Designing a minibinder for a Shewanella head-tail connector protein

The target was the head-tail connector protein from Shewanella.

Target sequence: MYIVTKRPELSPVSLKKVAQHLRISDENENEYLDSLILAATDYVEQYCNIKIMTTHMAMELNVKANQPVKLLFGDLKSVESVYVDDILLDKTEYKVSYIKKSITFNESAEVVINFIVGTDDVLEVPAAIKQAILLIIGTFYEHREQQTELNLKEIPFGVENLLAKYRCF

Starting binder sequence: MMYLRDKYLVISIDVEGEDPEEALKKAKEQGTKIAKELGFEYELALVFNPNKGKEYYVVLIFRKIKSQ

The predicted pose of the binder on its target:
């Protein structure tokens, strides 16, 4: 079981870029556009099973001695801490592989792993991911204009192709 | 997942359903319980079926109820 413990302060796309993309000049729309950025970013992260911008995660599970546990959600930035029964586990009791994005424990235990994934630099976000987010935001914005109760919509054409190589299984 | 802002609340829910309408109904019911307690009313939902199965991802957007 895992949770997000700290969300990023930066979004992969800026409010200014979104407003320009949609040709919106009304600053009263800014809070709504911010909500759409969050929604579209969340969709892409769920579809790809990644966190784009720096995200703090916690994972609680039973581990077996010498059996690697994969740390999901994209690029592993760091392992902050590990706890067993609310006591900080010494770093000599586990080994982190940043290449394999995994952690291996010397002994079986029920652990809480605090780790960080993603990037602090918007320029490192692939252009295809940014484009997918913008297309999805456009879809959300257009549905608001239509005022339908059943907003049944498939993802815009091309979004799945943009995202295909970034999916983590 | 839940994002709360001054005027808008965004809730994303994974649900199982036989079709998009059932998925929307389940997600909207769950999200509306949370939104009502926080003083928000339904604005918009989008329903996604990324793996083309019975698992749906629903994004709900709620607007703050104006107190007058």
């Amino acid at each position: 079981m895992y949770i997000v413990t700290k969300r990023p302060e930066l979004s992969p796309v800026s409010l200014k870029k979104v407003a320009q993309h949609l040709r919106i000049s009304d600053e009263n729309e800014n809070e709504y556009l911010d909500s759409l950025i969050l929604a579209a970013t969340d969709y892409v992260e769920q579809y790809c099973n990644i966190k784009i911008m720096t995200t703090h995660m916690a994972m609680e599970l039973n581990v077996k001695a010498n059996q690697p546990v994969k740390l999901l959600f994209g690029d592993l930035k760091s392992v902050e801490s590990v706890y067993v029964d609310d006591i900080l586990l010494d770093k000599t009791e586990y080994k982190v592989s940043y290449i394999k994005k995994s952690i291996t424990f010397n002994e079986s235990a029920e652990v809480v792993i605090n780790f960080i994934v993603g990037t602090d630099d918007v320029l490192e976000v692939p252009a295809a991911i940014k484009q997918a987010i913008l297309l999805i935001i456009g879809t959300f914005y257009e549905h608001r204009e239509q005022q339908t109760e059943l907003n049944l919509k498939e993802i815009p054409f091309g979004v799945e192709n943009l995202l295909a190589k970034y999916r983590c299984f | 997942m839940m994002y709360l802002r001054d005027k808008y609340l965004v809730i994303s829910i994974d649900v199982e359903g036989e079709d998009p309408e059932e998925a929307l109904k389940k997600a909207k019911e769950q999200g509306t319980k949370i939104a009502k307690e926080l003083g928000f009313e339904y604005e918009l939902a989008l329903v996604f079926n990324p793996n083309k199965g019975k698992e749906y991802y629903v994004v709900l957007i709620f607007r703050k109820i104006k107190s007058q």

All structures and binding outcomes described here were predicted by computer, and none was measured.

The first design, Y3L+E21Q, ranked level with the start. Binder position 3 lay in the first strand and 21 in the helix, but the model could not place either version reliably on the target, leaving no contacts to compare.

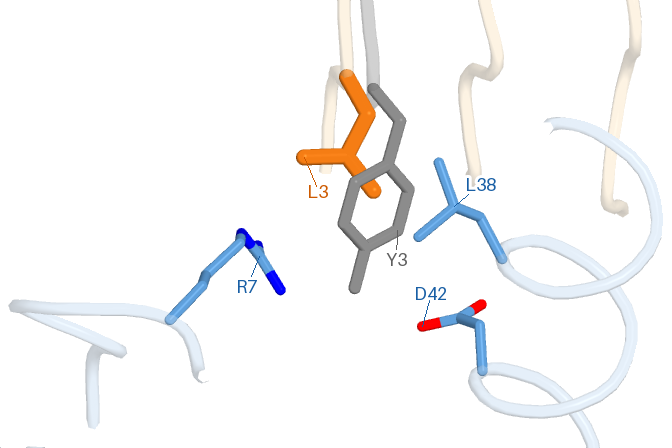
Y3L is shown near target R7, L38 and D42, with the old side chain gray, the new one orange and target residues blue. These views use one predicted model apiece and draw its polar contacts as dashes; the description keeps to bonds found in a majority of the models.

D14Y+E21L also left the prediction about where it was. The new tyrosine, in the binder's second strand, hydrogen-bonded to target Q46, and the leucine grazed target L150. The start remained the running best.

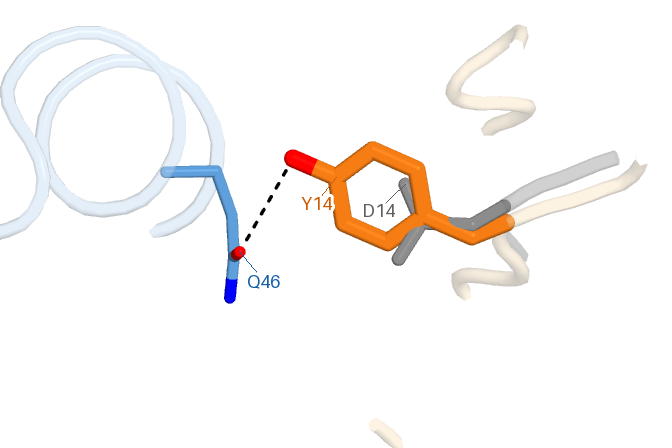
D14Y is shown with target Q46.

L44A+P50K gave a better predicted binder and became the running best. The binder now had a defined placement, with A44 in its third strand against target F140, a natural partner for a nonpolar side chain. K50, in a binder loop, only brushed target R167. Either change could have been responsible.

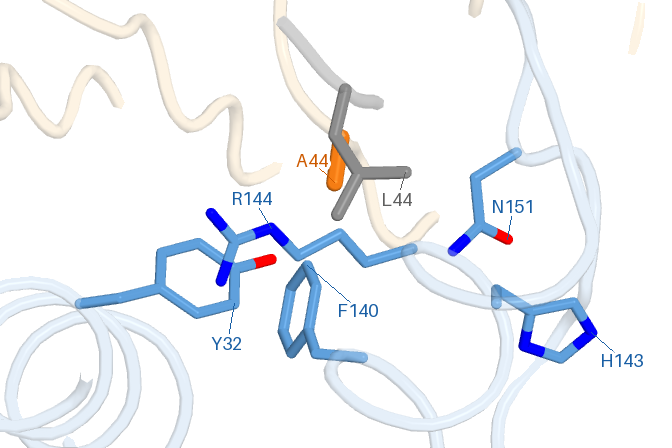
L44A is shown with target Y32, F140 and R144.

E43D+V47K had no clear predicted effect. Binder E43 had rested against target Y32 and formed a salt bridge with target R144; the shorter aspartate lost the bridge and scarcely reached the ring. Binder K47 made a backbone hydrogen bond to target Y43, which valine had only skimmed. Perhaps gain and loss cancelled, or neither mattered much.

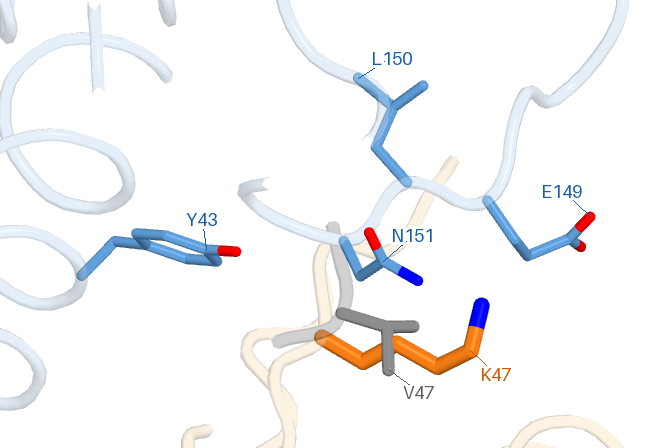
V47K is shown with target Y43, L150 and N151.

R5G+R63K ranked about the same as the running best. Glycine removed the contact between binder loop residue R5 and target L38. In the fourth strand, binder R63 had had no consistent partner, and lysine there sat near the similarly charged target R144. Neither apparent drawback registered.

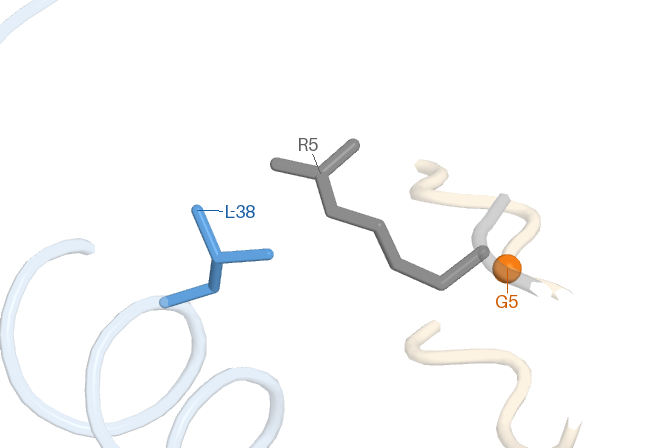
R5G is shown with target L38.

With E43R+A44L+R63E, the binder was about as likely to bind as before, by the model. Binder R43 replaced the salt bridge to target R144 with a pairing of like charges, while E63 found no partner. The restored binder L44 touched target F140 and L150, so that position could accommodate leucine as well as alanine.

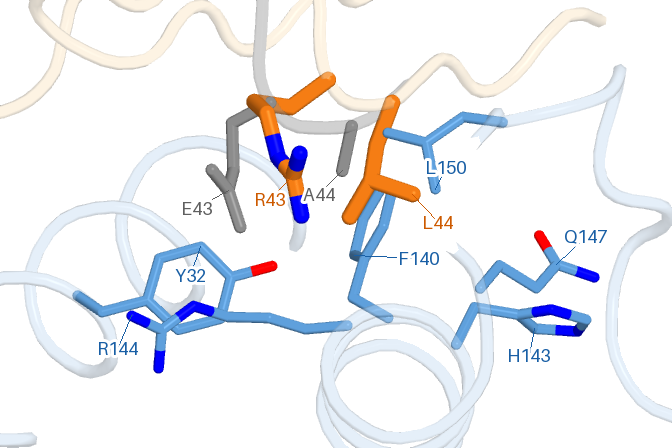
A44L and E43R are shown with target Y32, F140, R144 and L150.

E21L+L24Y made little difference by the score. Both original helix residues had leaned on target L152. Binder Y24 kept that contact and L21 met target E149 instead, so the helix still lay against the same target loop.

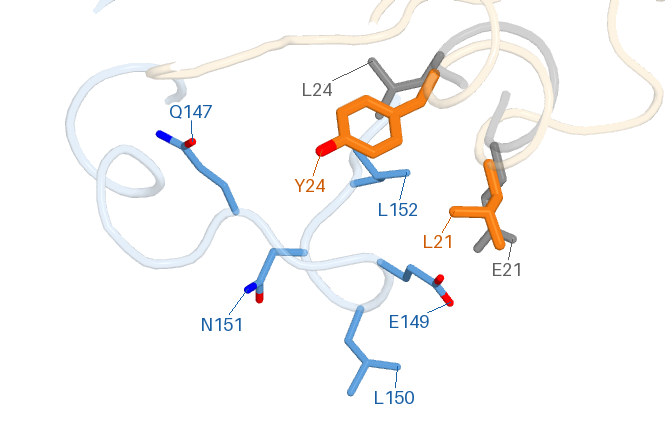
L24Y and E21L are shown with target E149, L150 and L152.

The predicted effect of Y8D+I61E was strongly negative. Binder Y8, in the second strand, had lain against target E31, Y32 and S35, and binder I61, in the fourth, against target L36, A39 and F140. Afterwards the model could no longer place the binder with confidence. An acid beside target E31 and another in a greasy patch were both plausible causes, and this design could not separate them.

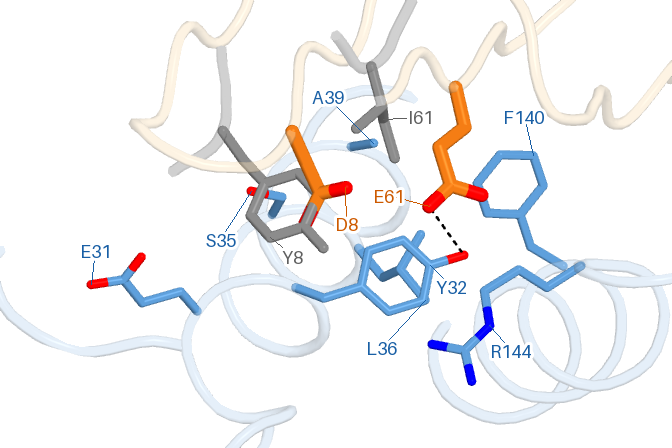
I61E and Y8D are shown with target E31, Y32, S35, L36, A39 and F140.

I13L+E43L ranked higher and was carried forward. Binder position 13 had no lasting target contact as either residue. Binder L43 gave up the salt bridge to target R144 but stayed against target Y32, whose ring suits a hydrocarbon side chain. Along the same strand, binder A45 and V47 gained backbone-to-backbone hydrogen bonds with target L150 and L152, and binder L46 reached target I136, although binder I61 left target F140. This strand-like pairing may explain the gain, but neither change was tested alone.

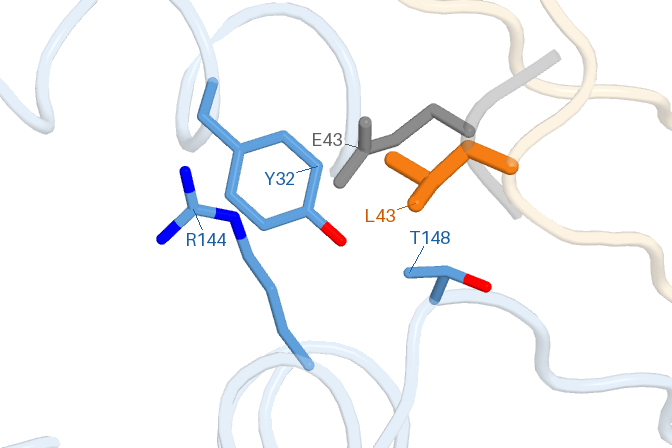
E43L is shown with target Y32, R144 and T148.

S12N+L43F was inferior by the score. Binder N12 preserved serine's hydrogen bond to target D42. Binder F43 spread beyond target Y32 onto E31 and S35, residues that binder Y8 had also contacted, and the whole binder shifted, with its M1 leaving target R7 and its Y3 leaving target L38. The ring may have been too bulky for the existing arrangement, though the asparagine could have contributed.

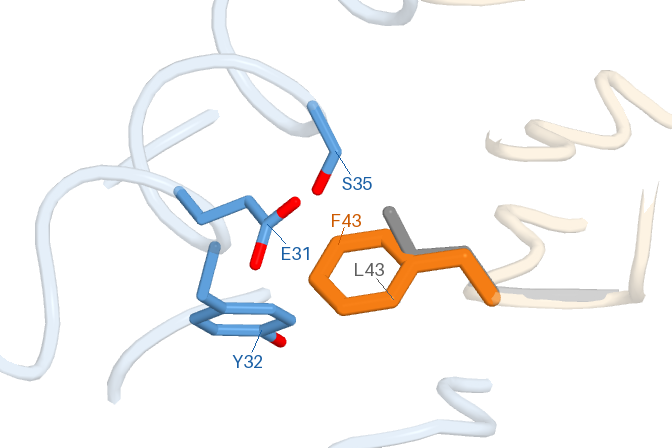
L43F is shown with target E31, Y32 and S35, with the old binder laid onto the new pose.

D6K+L24F+V47L was more likely to bind, by the model, and took over as the running best. Binder loop residue D6 had sat near another acid, target E31; lysine removed that likely repulsion and made a backbone hydrogen bond to it. Binder F24 traded leucine's contact with target N151 for a light touch on T148. Binder L47 kept its contacts with target Y43 and K153 but lost the backbone pairing with L152. Elsewhere, binder V59 and I61 closed onto target F140, while binder A45 lost its bond to target L150. Charge relief and better cover of F140 were reasonable, though unisolated, explanations.

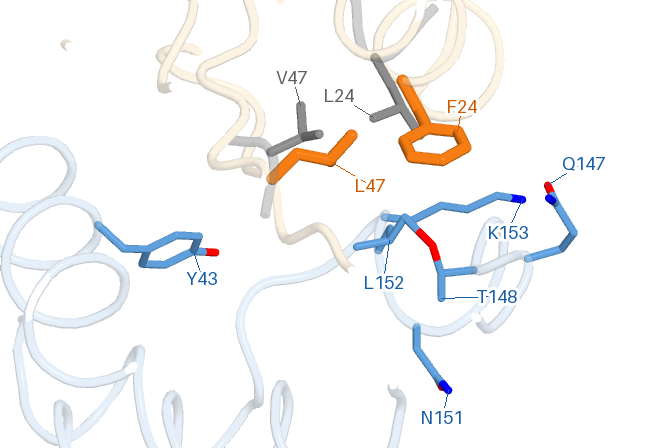
V47L and L24F are shown with target Y43, T148, N151, L152 and K153.

P20K+A45G+I61V neither raised nor lowered the ranking appreciably. In the binder helix, K20 formed a salt bridge with target E154, where proline had made no regular contact. Binder G45, like alanine, only grazed the target, and binder V61 held target F140 but lost A39. A smaller hydrophobic residue at 61 thus seemed tolerable in this combination.

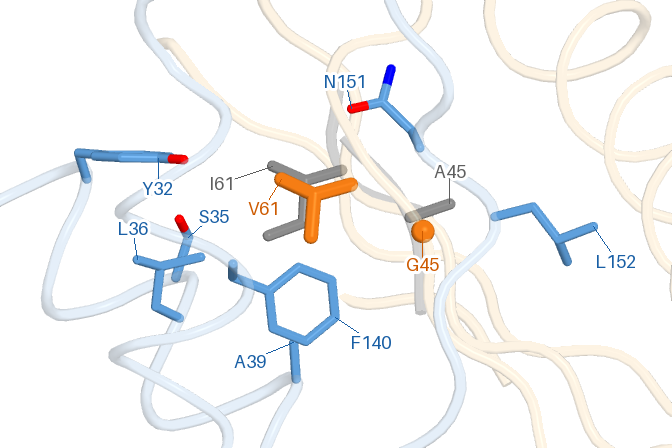
I61V and A45G are shown with target A39, F140 and N151.

Y42F+E55L proved superior by the score and became the running best. Binder Y42, in the third strand, had hardly reached target T148, whereas phenylalanine settled against target E149 and N151. Binder position 55 stayed clear of the target. Other binder residues also engaged this target loop: F24 met L150, K28 hydrogen-bonded to the backbone of E149, and L43 made a backbone hydrogen bond to N151. Binder contacts with target E145 were lost. Dropping the hydroxyl may have let the loop sit closer, though an indirect effect of L55 could not be excluded.

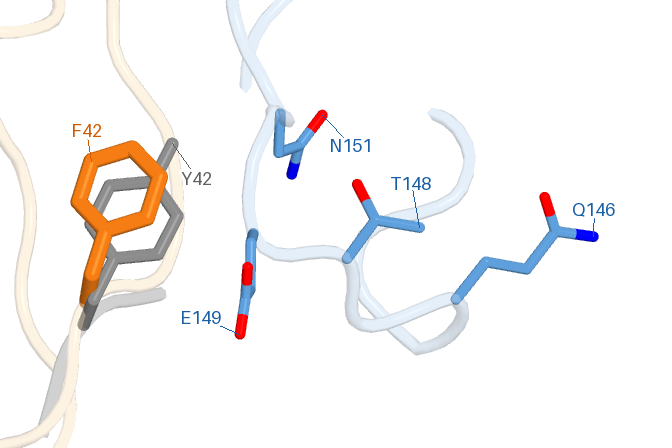
Y42F is shown with target T148, E149 and N151.

Y8W+V59F was a far poorer predicted binder. Binder Y8 had fitted against target E31, Y32 and S35, and binder V59, in the fourth strand, against target A39 and Y43. With both enlarged, no reliable complex emerged. Crowding against the target's helices at either site was a likely cause.

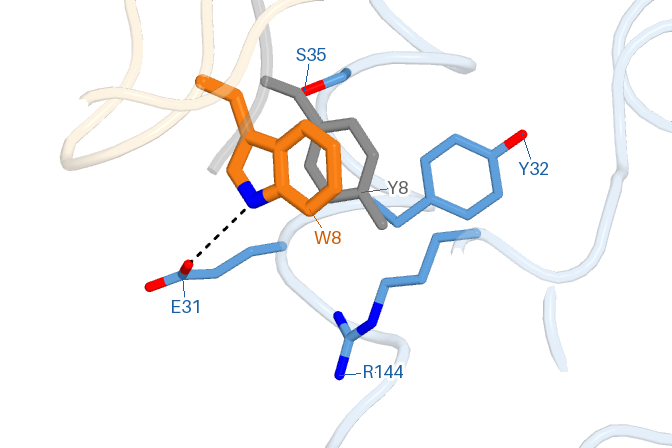
Y8W is shown with target E31, Y32 and S35.

L47V+L60F ranked much lower. Binder V47 still touched target L152 but lacked the backbone hydrogen bond to target Y43. Binder L46 also lost target I136 and E154, and binder K28 lost target E149. Position 60 of the binder contacted the target in neither form. Since valine at 47 had served in earlier running bests, the phenylalanine may have disturbed the binder's own fold, but the two changes were not separated.

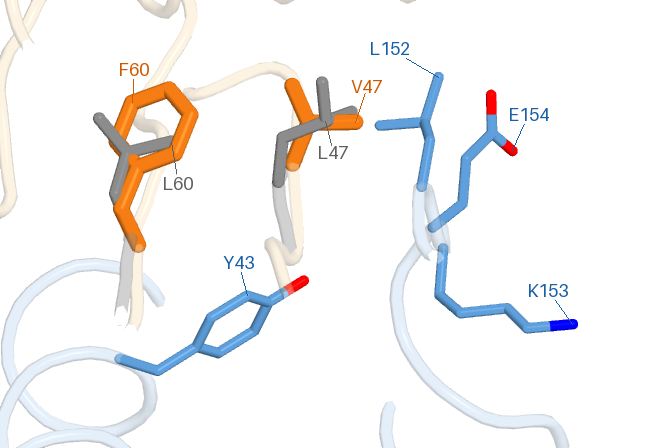
L47V and L60F are shown with target Y43, L152, K153 and E154.

For T32S+Q68H, the predicted effect was large and negative. Neither binder position, in the helix and at the chain's end, touched the target consistently before or after. Binder K28, F42 and L43 nevertheless lost their hold on target E149 and N151, while binder L47 gained a backbone pairing with target K153. The contacts did not explain how these changes caused so large a drop.

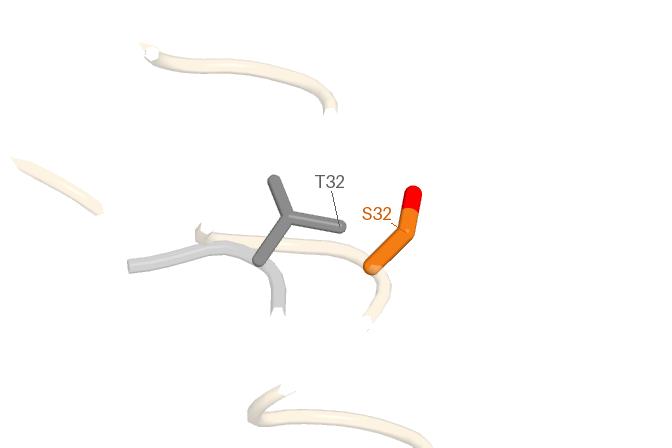
T32S is shown, with no target residue close enough to draw.

The best design overall came from the Y42F+E55L step and also carried L44A+P50K, I13L+E43L and D6K+L24F+V47L. It ranked far above the start, with a confidently predicted interface.

Final binder sequence: MMYLRKKYLVISLDVEGEDPEEAFKKAKEQGTKIAKELGFEFLAALLFNKNKGKLYYVVLIFRKIKSQ

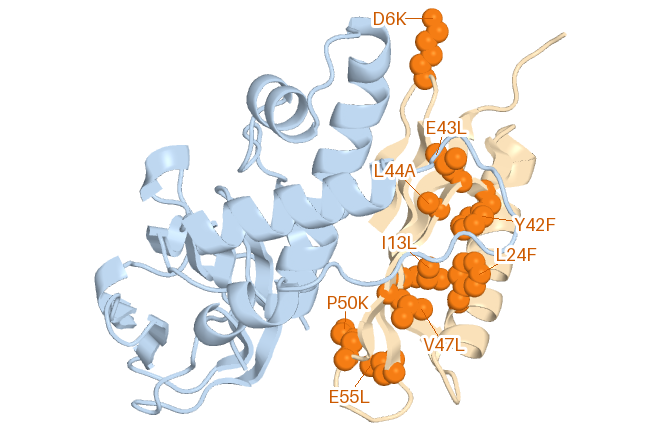
The whole final complex is shown with the target pale blue, the binder pale orange and side chains that differ from the start as orange spheres.

Against this target, the predictions favored a binder sheet with a largely nonpolar face over the helices. Binder A44 and I61 covered target F140, V10 and V59 met target A39, and L43 met target Y32, all with small or medium hydrophobic side chains. Binder L46 reached target Y43, I136 and F140, and F48 added a ring against target Y43 and Y47. Around this core, binder Y8 lay against target E31, Y32 and S35, while the hydroxyl-bearing binder S12 and Y57 hydrogen-bonded to target D42.

The predictions also favored holding the target loop from E149 to K153, through backbone hydrogen bonds from binder L43 and A45, nonpolar contacts from binder F24, F42 and L47, and a hydrogen bond from binder K28. The preferred design had lysine rather than an acid at binder position 6, near target E31, and needed no salt bridge to target R144. Although their changes were only tested in combination, the poorer designs argued against acids at binder positions 8 and 61, larger rings at 8, 43 and 59, and assuming that positions away from the target, such as 32, 60 and 68, are free to change.